# Substitutions in a minibinder against a Pseudomonas quinone oxidoreductase

A leucine at the start of a helix marks one end of this site on FMN-dependent NAD(P)H:quinone oxidoreductase 1 from Pseudomonas aeruginosa. The helix continues with small alanines, another leucine and several polar residues, beside a proline-containing loop. The binder is a helical protein of 77 residues. All structures and outcomes here are computed rather than measured, and real binding may differ.

Target sequence: MSRILAVHASPRGERSQSRRLAEVFLAAYREAHPQARVARREVGRVPLPAVTEAFVAAAFHPQPEQRSLAMQADLALSDQLVGELFDSDLLVISTPMYNFSVPSGLKAWIDQIVRLGVTFDFVLDNGVAQYRPLLRGKRALIVTSRGGHGFGPGGENQAMNHADPWLRTALGFIGIDEVTVVAAEGEESGGRSFEDSCDEAEQRLLALARSA

Starting binder: SRLLKDFMYALLDNGGIDPEEFLDENFGDASPEILDLARRQFAAVAGKSLAERAALVRRFAEYLEENPDLADWFLSR

Backbone model:
Amino acid sequence: MSRILAVHASPRGERSQSRRLAEVFLAAYREAHPQARVARREVGRVPLPAVTEAFVAAAFHPQPEQRSLAMQADLALSDQLVGELFDSDLLVISTPMYNFSVPSGLKAWIDQIVRLGVTFDFVLDNGVAQYRPLLRGKRALIVTSRGGHGFGPGGENQAMNHADPWLRTALGFIGIDEVTVVAAEGEESGGRSFEDSCDEAEQRLLALARSA
Amino acid sequence: SRLLKDFMYALLDNGGIDPEEFLDENFGDASPEILDLARRQFAAVAGKSLAERAALVRRFAEYLEENPDLADWFLSR
């Protein structure tokens, strides 16, 4: 039984191409897997709170079982978001590339789910501190839209892309290292070139939904 | 505490939870005073942003810390 968490990062609604393409995948996936369950988390249209000093103190408390009720309240949203992730086998992230990176809402979501002792751990190995991912058995699909061209692997602007490559790094840190990226490019220019990019992305998403 | 976590999650849920339905399902043995307190928390978060809701949830937790009998009721469930 497949469980999907869909995280939508665009602040836009119907005009978001990354959201639209992700929803094409989800519809096709449910068609191919009728018992699949989809949970949706809005992080662009429903802004998450920023990390605060209180959050950091609670999250890094050396004795988690001794957190005060106020500290537990400071972590409650993060715990809920992590719970959504734990309950999923497939993470689908839809995001535009904004200013060469992800929108702030998606960054805030990553900040809330990267949790010591929950999604990663800190262990000593021969006296040297090592980070260890704690999530297992999860895959990710990143559906991204870009205003310009050439931001993918081998493209002339690849080095300027700090969106999906950054996401791959953050997800890998918590144990999600099976990551697929589907991108549509050229939204800023529009026209046939952009339409063709969207069509190619859509066809790849349909194939992924049917093969999974 | 399962109930306290579920209550805090419900207060953070932006529009997906009917407060009276939640209370009926989870606060069945609550005194009128505890039910009134819980209703006031749902009223306080109604229409608020997620950041504002998170701040209100923290304030509620601080209130429980100041009121041990109330805290004990929640934590025993």
């Amino acid at each position: 039984m497949s469980r999907i968490l869909a995280v939508h990062a665009s602040p836009r609604g119907e005009r978001s191409q990354s959201r639209r393409l992700a929803e094409v995948f989800l519809a096709a996936y449910r068609e191919a897997h009728p018992q699949a369950r989809v949970a949706r988390r809005e992080v662009g249209r429903v802004p998450l709170p920023a990390v605060t000093e209180a959050f950091v103190a609670a999250a890094f408390h050396p004795q988690p079982e001794q957190r005060s009720l106020a500290m537990q309240a400071d972590l409650a949203l993060s715990d809920q978001l992590v719970g959504e992730l734990f309950d999923s086998d497939l993470l689908v992230i839809s995001t535009p590339m904004y200013n060469f990176s992800v929108p702030s809402g998606l960054k805030a979501w990553i900040d809330q789910i990267v949790r010591l002792g929950v999604t990663f751990d800190f262990v000593l190995d021969n006296g040297v501190a090592q980070y260890r991912p704690l999530l297992r058995g999860k895959r990710a699909l990143i559906v991204t839209s870009r205003g310009g061209h050439g931001f993918g692997p081998g493209g002339e602007n690849q080095a300027m892309n700090h969106a999906d490559p950054w996401l791959r790094t953050a997800l890998g840190f918590i144990g999600i290292d099976e990551v697929t990226v589907v991108a549509a490019e050229g939204e800023e220019s529009g026209g046939r070139s952009f339409e063709d990019s969207c069509d190619e992305a859509e066809q790849r998403l349909l194939a992924l939904a049917r093969s999974a | 505490s399962r109930l306290l976590k579920d209550f805090m999650y419900a207060l953070l849920d932006n529009g997906g939870i009917d407060p009276e339905e939640f209370l009926d399902e989870n606060f069945g043995d609550a005194s009128p005073e505890i039910l009134d307190l819980a209703r006031r928390q749902f009223a306080a978060v109604a229409g608020k942003s997620l950041a504002e809701r998170a701040a209100l949830v923290r304030r509620f937790a601080e209130y429980l810390e100041e009121n041990p009998d109330l805290a004990d009721w929640f934590l025993s469930r």

Initially, binder helix 1 lies against target Ala73, Ala76, Leu77, Asp79 and Gln80. Binder helix 4 runs from the target loop at Leu48 and Pro49 to the landmark leucine, Leu69, with binder Arg58 forming a salt bridge to target Asp74. Each mutant is made from, and compared with, the best design so far, called the baseline.

## M8F+E65D

With M8F+E65D, predicted binding is reduced. Binder Phe8 covers target Ala73 and Ala76, as methionine does. The shorter Asp65 keeps a hydrogen bond to the target backbone at Ala70 but loses the one at Leu69, and binder Tyr9 leaves target Ala76. These losses may explain the decline, though neither substitution is tested alone. The starting design remains the baseline.

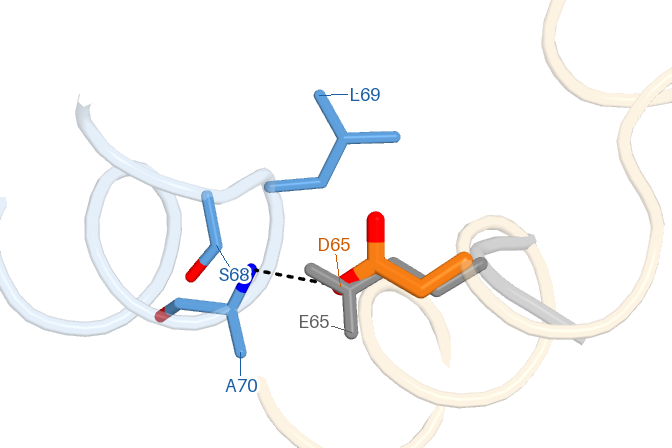
E65D, with the old side chain in gray, the new one in orange, and target Ser68, Leu69 and Ala70 in blue. Here and below, any dashes link polar atoms that lie close in one sampled model; the discussion ignores those that don't recur across predictions.

## M8F+A51I

The predicted effect of M8F+A51I is positive, and both substitutions enter the baseline. Binder Phe8 now reaches target Gln72 as well as Ala73 and Ala76. In helix 4, where Ala51 meets only target Pro49, isoleucine spans Pro47, Leu48 and Pro49, while neighboring binder Leu50 gains target Val46. The larger hydrophobic groups probably bury more of both helix and loop.

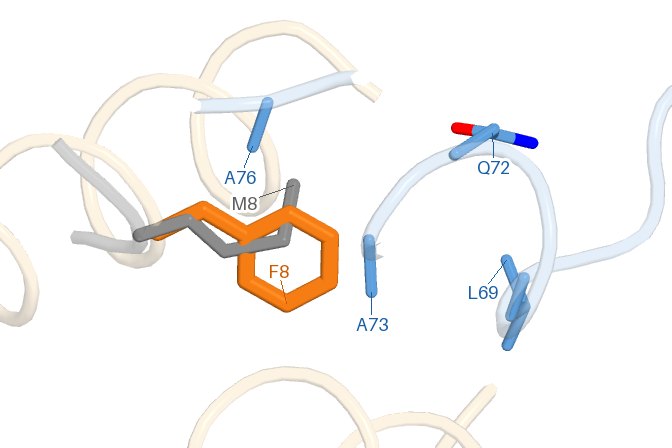
M8F beside target Leu69, Gln72, Ala73 and Ala76.

## Y9S+D13S+A44K+A61G

Y9S+D13S+A44K+A61G is computed to be unfavorable and is dropped. Binder position 9 trades ring packing against target Ala76, Asp79 and Gln80 for a hydrogen bond to Gln80. Binder Gly61 only grazes target Leu69, although binder Leu75 now meets it. Binder Ser13 brushes target Gln80, and Lys44 makes no lasting contact. Lost packing may outweigh the gains in this combination.

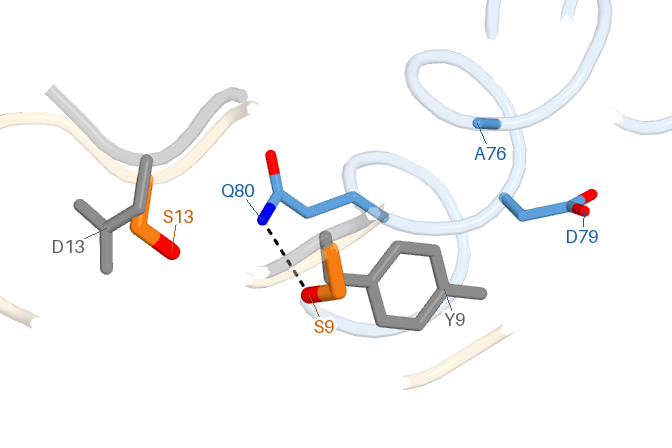
Y9S and D13S near target Ala76, Asp79 and Gln80.

## L4V+R58E+A61V+E65V

L4V+R58E+A61V+E65V has a strongly negative predicted effect, so the baseline stands. The mutant cannot be placed reliably, leaving only the old contacts to reason from. R58E puts a negative charge where arginine pairs with target Asp74. The other substitutions surround target Leu69, and binder Val65 lacks the carboxylate that accepts backbone hydrogen bonds there. Repulsion and lost polar anchoring are plausible causes.

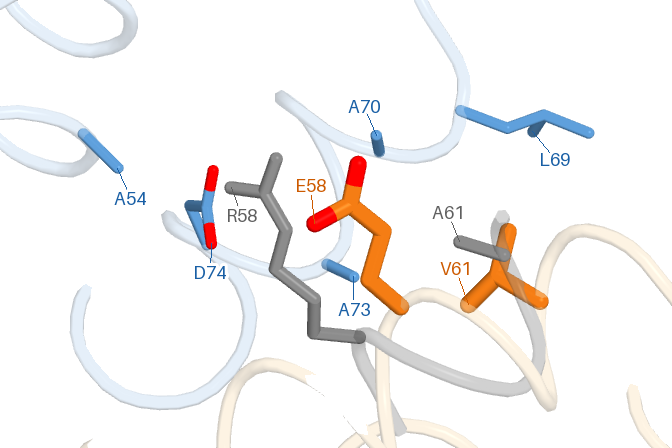
R58E and A61V with target Leu69, Ala70, Ala73 and Asp74.

## L12V+L50V+I51G+E65V

Predicted binding is greatly reduced for L12V+L50V+I51G+E65V, which is discarded. No dependable arrangement of the complex emerges. In the baseline, binder Leu12 and Leu50 share target Leu77, and Ile51 covers the target loop. Shortening them all probably hollows out this hydrophobic patch, while E65V removes hydrogen bonding at the other end.

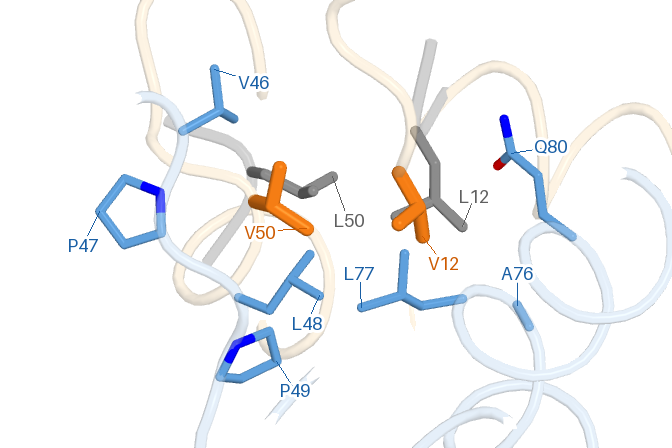
L50V and L12V with target Val46 to Pro49, Ala76, Leu77 and Gln80.

## L56I+A61G+E65D

L56I+A61G+E65D is computed to be favorable and becomes the baseline. Binder Asp65 keeps the hydrogen bonds to the backbone of target Leu69 and Ala70 and adds contact with Ser68. A carboxylate suits the start of a helix, where backbone amides lack partners. Binder Gly61 loosens its contact with target Leu69, binder Leu75 gains one, and Ile56 stays off the interface.

Both A61G and E65D appear separately in earlier unfavorable mutants. Removing the methyl at position 61 may let the shorter aspartate approach properly, though a contribution from L56I cannot be excluded.

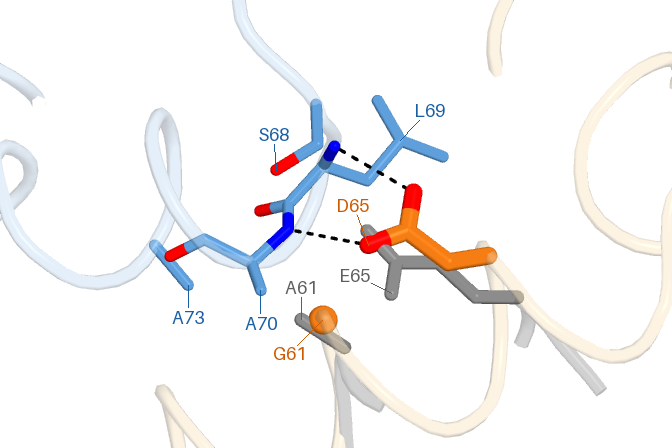
E65D and A61G beside target Ser68, Leu69, Ala70 and Ala73.

## S1G+K5A

S1G+K5A has a slightly negative predicted effect and is not kept. Binder position 1 has no stable target contact with either residue. In helix 1, Ala5 loses the salt bridge that lysine makes to target Asp79, and binder Tyr9 also leaves that aspartate, which may account for the small cost.

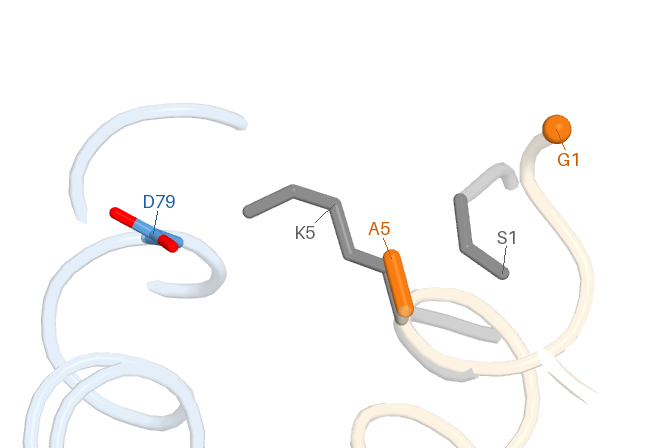
K5A and S1G with target Asp79.

## K5A+L37H+A44K+N67H

Predicted binding is essentially unchanged by K5A+L37H+A44K+N67H, and the baseline stays. The same contacts with target Asp79 disappear, while binder positions 37, 44 and 67 remain outside the interface. The Lys5 salt bridge therefore seems to contribute little, as is common for ion pairs exposed to water.

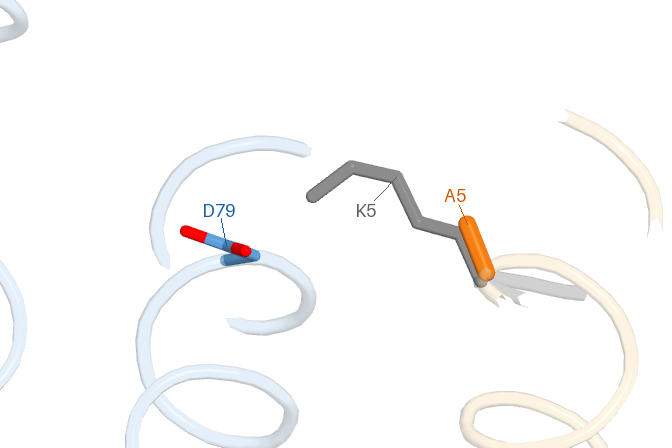
K5A near target Asp79.

## L50Y+R58M

L50Y+R58M is computed to be highly unfavorable and is set aside. Binder Tyr50 retains target Val46 and Leu77 and adds a hydrogen bond to Arg41. Binder Met58 still touches target Asp74 but cannot form the salt bridge. Elsewhere, binder Asp13 gains a hydrogen bond to target Gln80, while Tyr9 loses Gln80 and Asp65 loses target Ser68. Covering Asp74 without a countercharge is a likely cost, but the bulk of tyrosine may also disturb the fit.

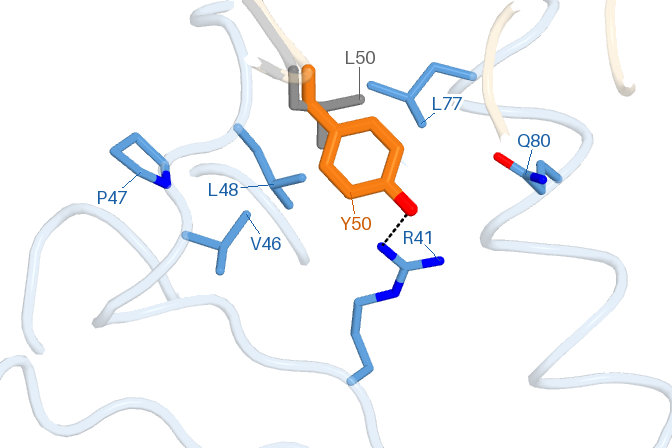
L50Y among target Arg41, Val46, Pro47, Leu48, Leu77 and Gln80.

## Y9F+L12Y+G61A+D65E

With Y9F+L12Y+G61A+D65E, predicted binding is reduced, so the baseline holds. Binder Phe9 loses target Ala76, while Tyr12 meets the same residues as leucine. Positions 61 and 65 revert to their starting residues, and the contacts of position 65 with target Ser68 and of binder Leu75 with target Leu69 vanish. Binder Ile51 also loses target Pro47. Undoing the glycine and aspartate pairing may explain part of the decline.

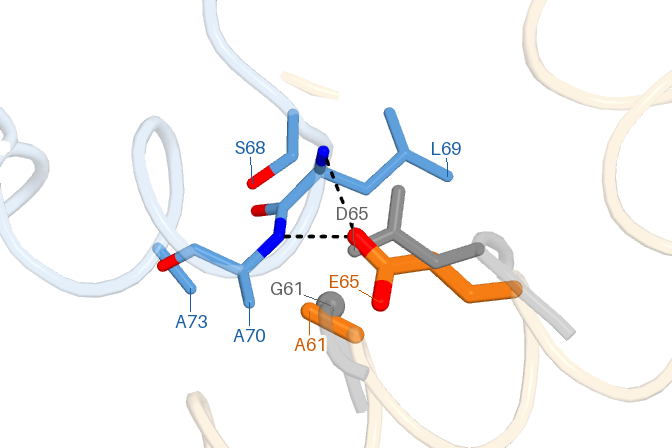
D65E and G61A with target Ser68, Leu69, Ala70 and Ala73.

## K5A+Y9S+A43E+Y63F

Predicted binding is slightly improved by K5A+Y9S+A43E+Y63F, and the whole set is carried forward. Binder Ser9 replaces tyrosine packing with hydrogen bonds to target Gln80, including one involving backbone. Ala5 gives up the bridge to target Asp79, and binder Glu43 and Phe63 make no persistent target contact. The polar pairing may compensate for the lost ring, but Y9S also occurs in an unfavorable mutant, so the credit is uncertain.

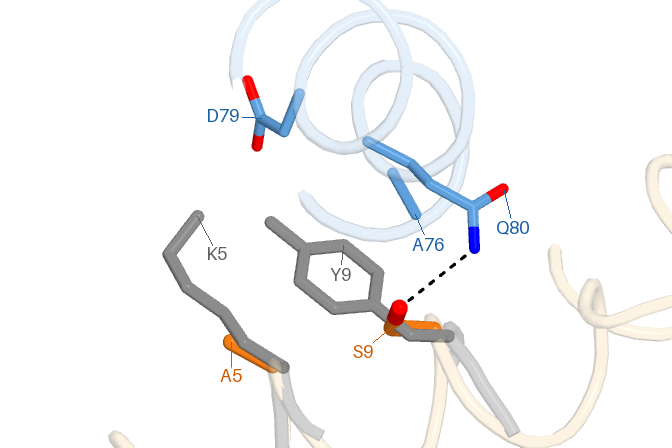
Y9S and K5A beside target Ala76, Asp79 and Gln80.

## A54Y+D65I

The predicted effect of A54Y+D65I is negative, and neither substitution is kept. In binder helix 4, Ala54 only skims target Pro49, whereas tyrosine lies against Pro49, Asp74 and Leu77 and hydrogen bonds to the Asp74 backbone. Binder Ile65 touches target Leu69 and Ala70 but loses their backbone hydrogen bonds and the Ser68 contact. The added packing apparently does not make up for these losses.

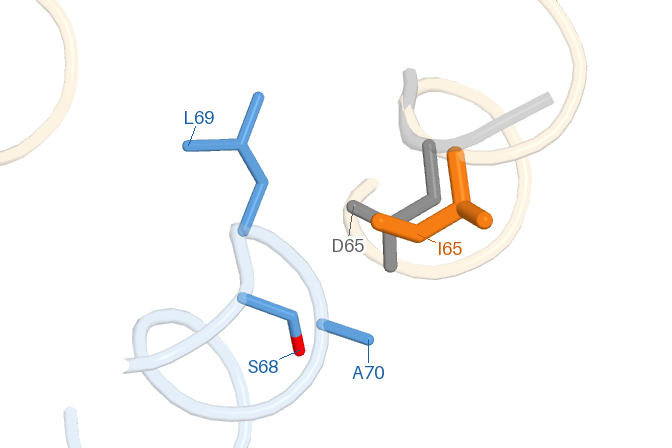
D65I near target Ser68, Leu69 and Ala70.

## L12W+L50D+G61Y

L12W+L50D+G61Y is computed to be very unfavorable, leaving the baseline in place. The modelled placement is too uncertain to supply new contacts. Binder Asp50 would bring charge against hydrophobic target Val46 and Leu77, while Trp12 and Tyr61 may crowd the target helix.

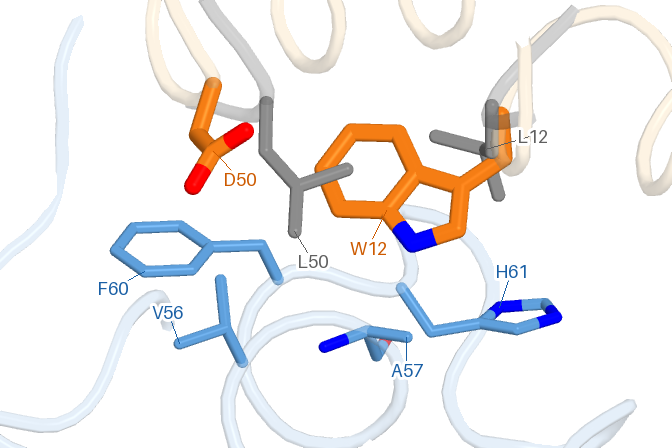
L12W and L50D, with the old binder overlaid on the new pose, alongside target Val56, Ala57, Phe60 and His61.

## F27L+L75V

F27L+L75V leaves predicted binding about the same and is not adopted. Binder position 27, in a loop, stays clear of the target. In helix 5, valine still reaches target Leu69, suggesting that either aliphatic side chain serves at position 75.

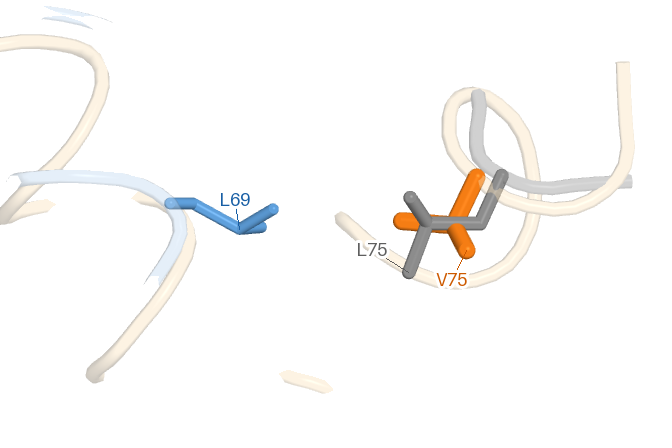
L75V beside target Leu69.

## K5A+M8F+Y9S+A43E+A51I+L56I+A61G+Y63F+E65D

These accumulated substitutions give the best design overall. Its predicted binding is greatly improved over the start, and its interface is modelled with confidence.

Final binder: SRLLADFFSALLDNGGIDPEEFLDENFGDASPEILDLARRQFEAVAGKSLIERAAIVRRFGEFLDENPDLADWFLSR

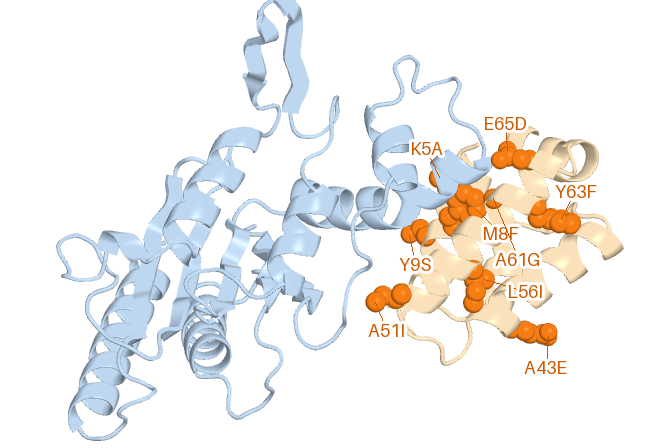
The final complex, with the target in pale blue, the binder in pale orange, and side chains that differ from the start as orange spheres.

## What the predictions favor

The predictions favor a hydrophobic binder face: phenylalanine at position 8 and valine at 57 over target Ala73, leucines at 12 and 50 against target Leu77, and isoleucine at 51 along the Pro47 to Pro49 loop. Aliphatic residues at binder positions 4, 64 and 75 gather around target Leu69.

Polar groups complete the favored interface. Binder Arg58 pairs with target Asp74, and Asp65, accompanied by glycine at 61, accepts hydrogen bonds from the start of the target helix. Serine at 9 can engage target Gln80, while a salt bridge to target Asp79 appears dispensable.

Because substitutions come in groups, these individual preferences remain inferences. The predictions argue against combinations that remove the positive charge at 58, make 65 nonpolar, shrink or charge the hydrophobic patch, or put bulky rings at 12, 50 or 61.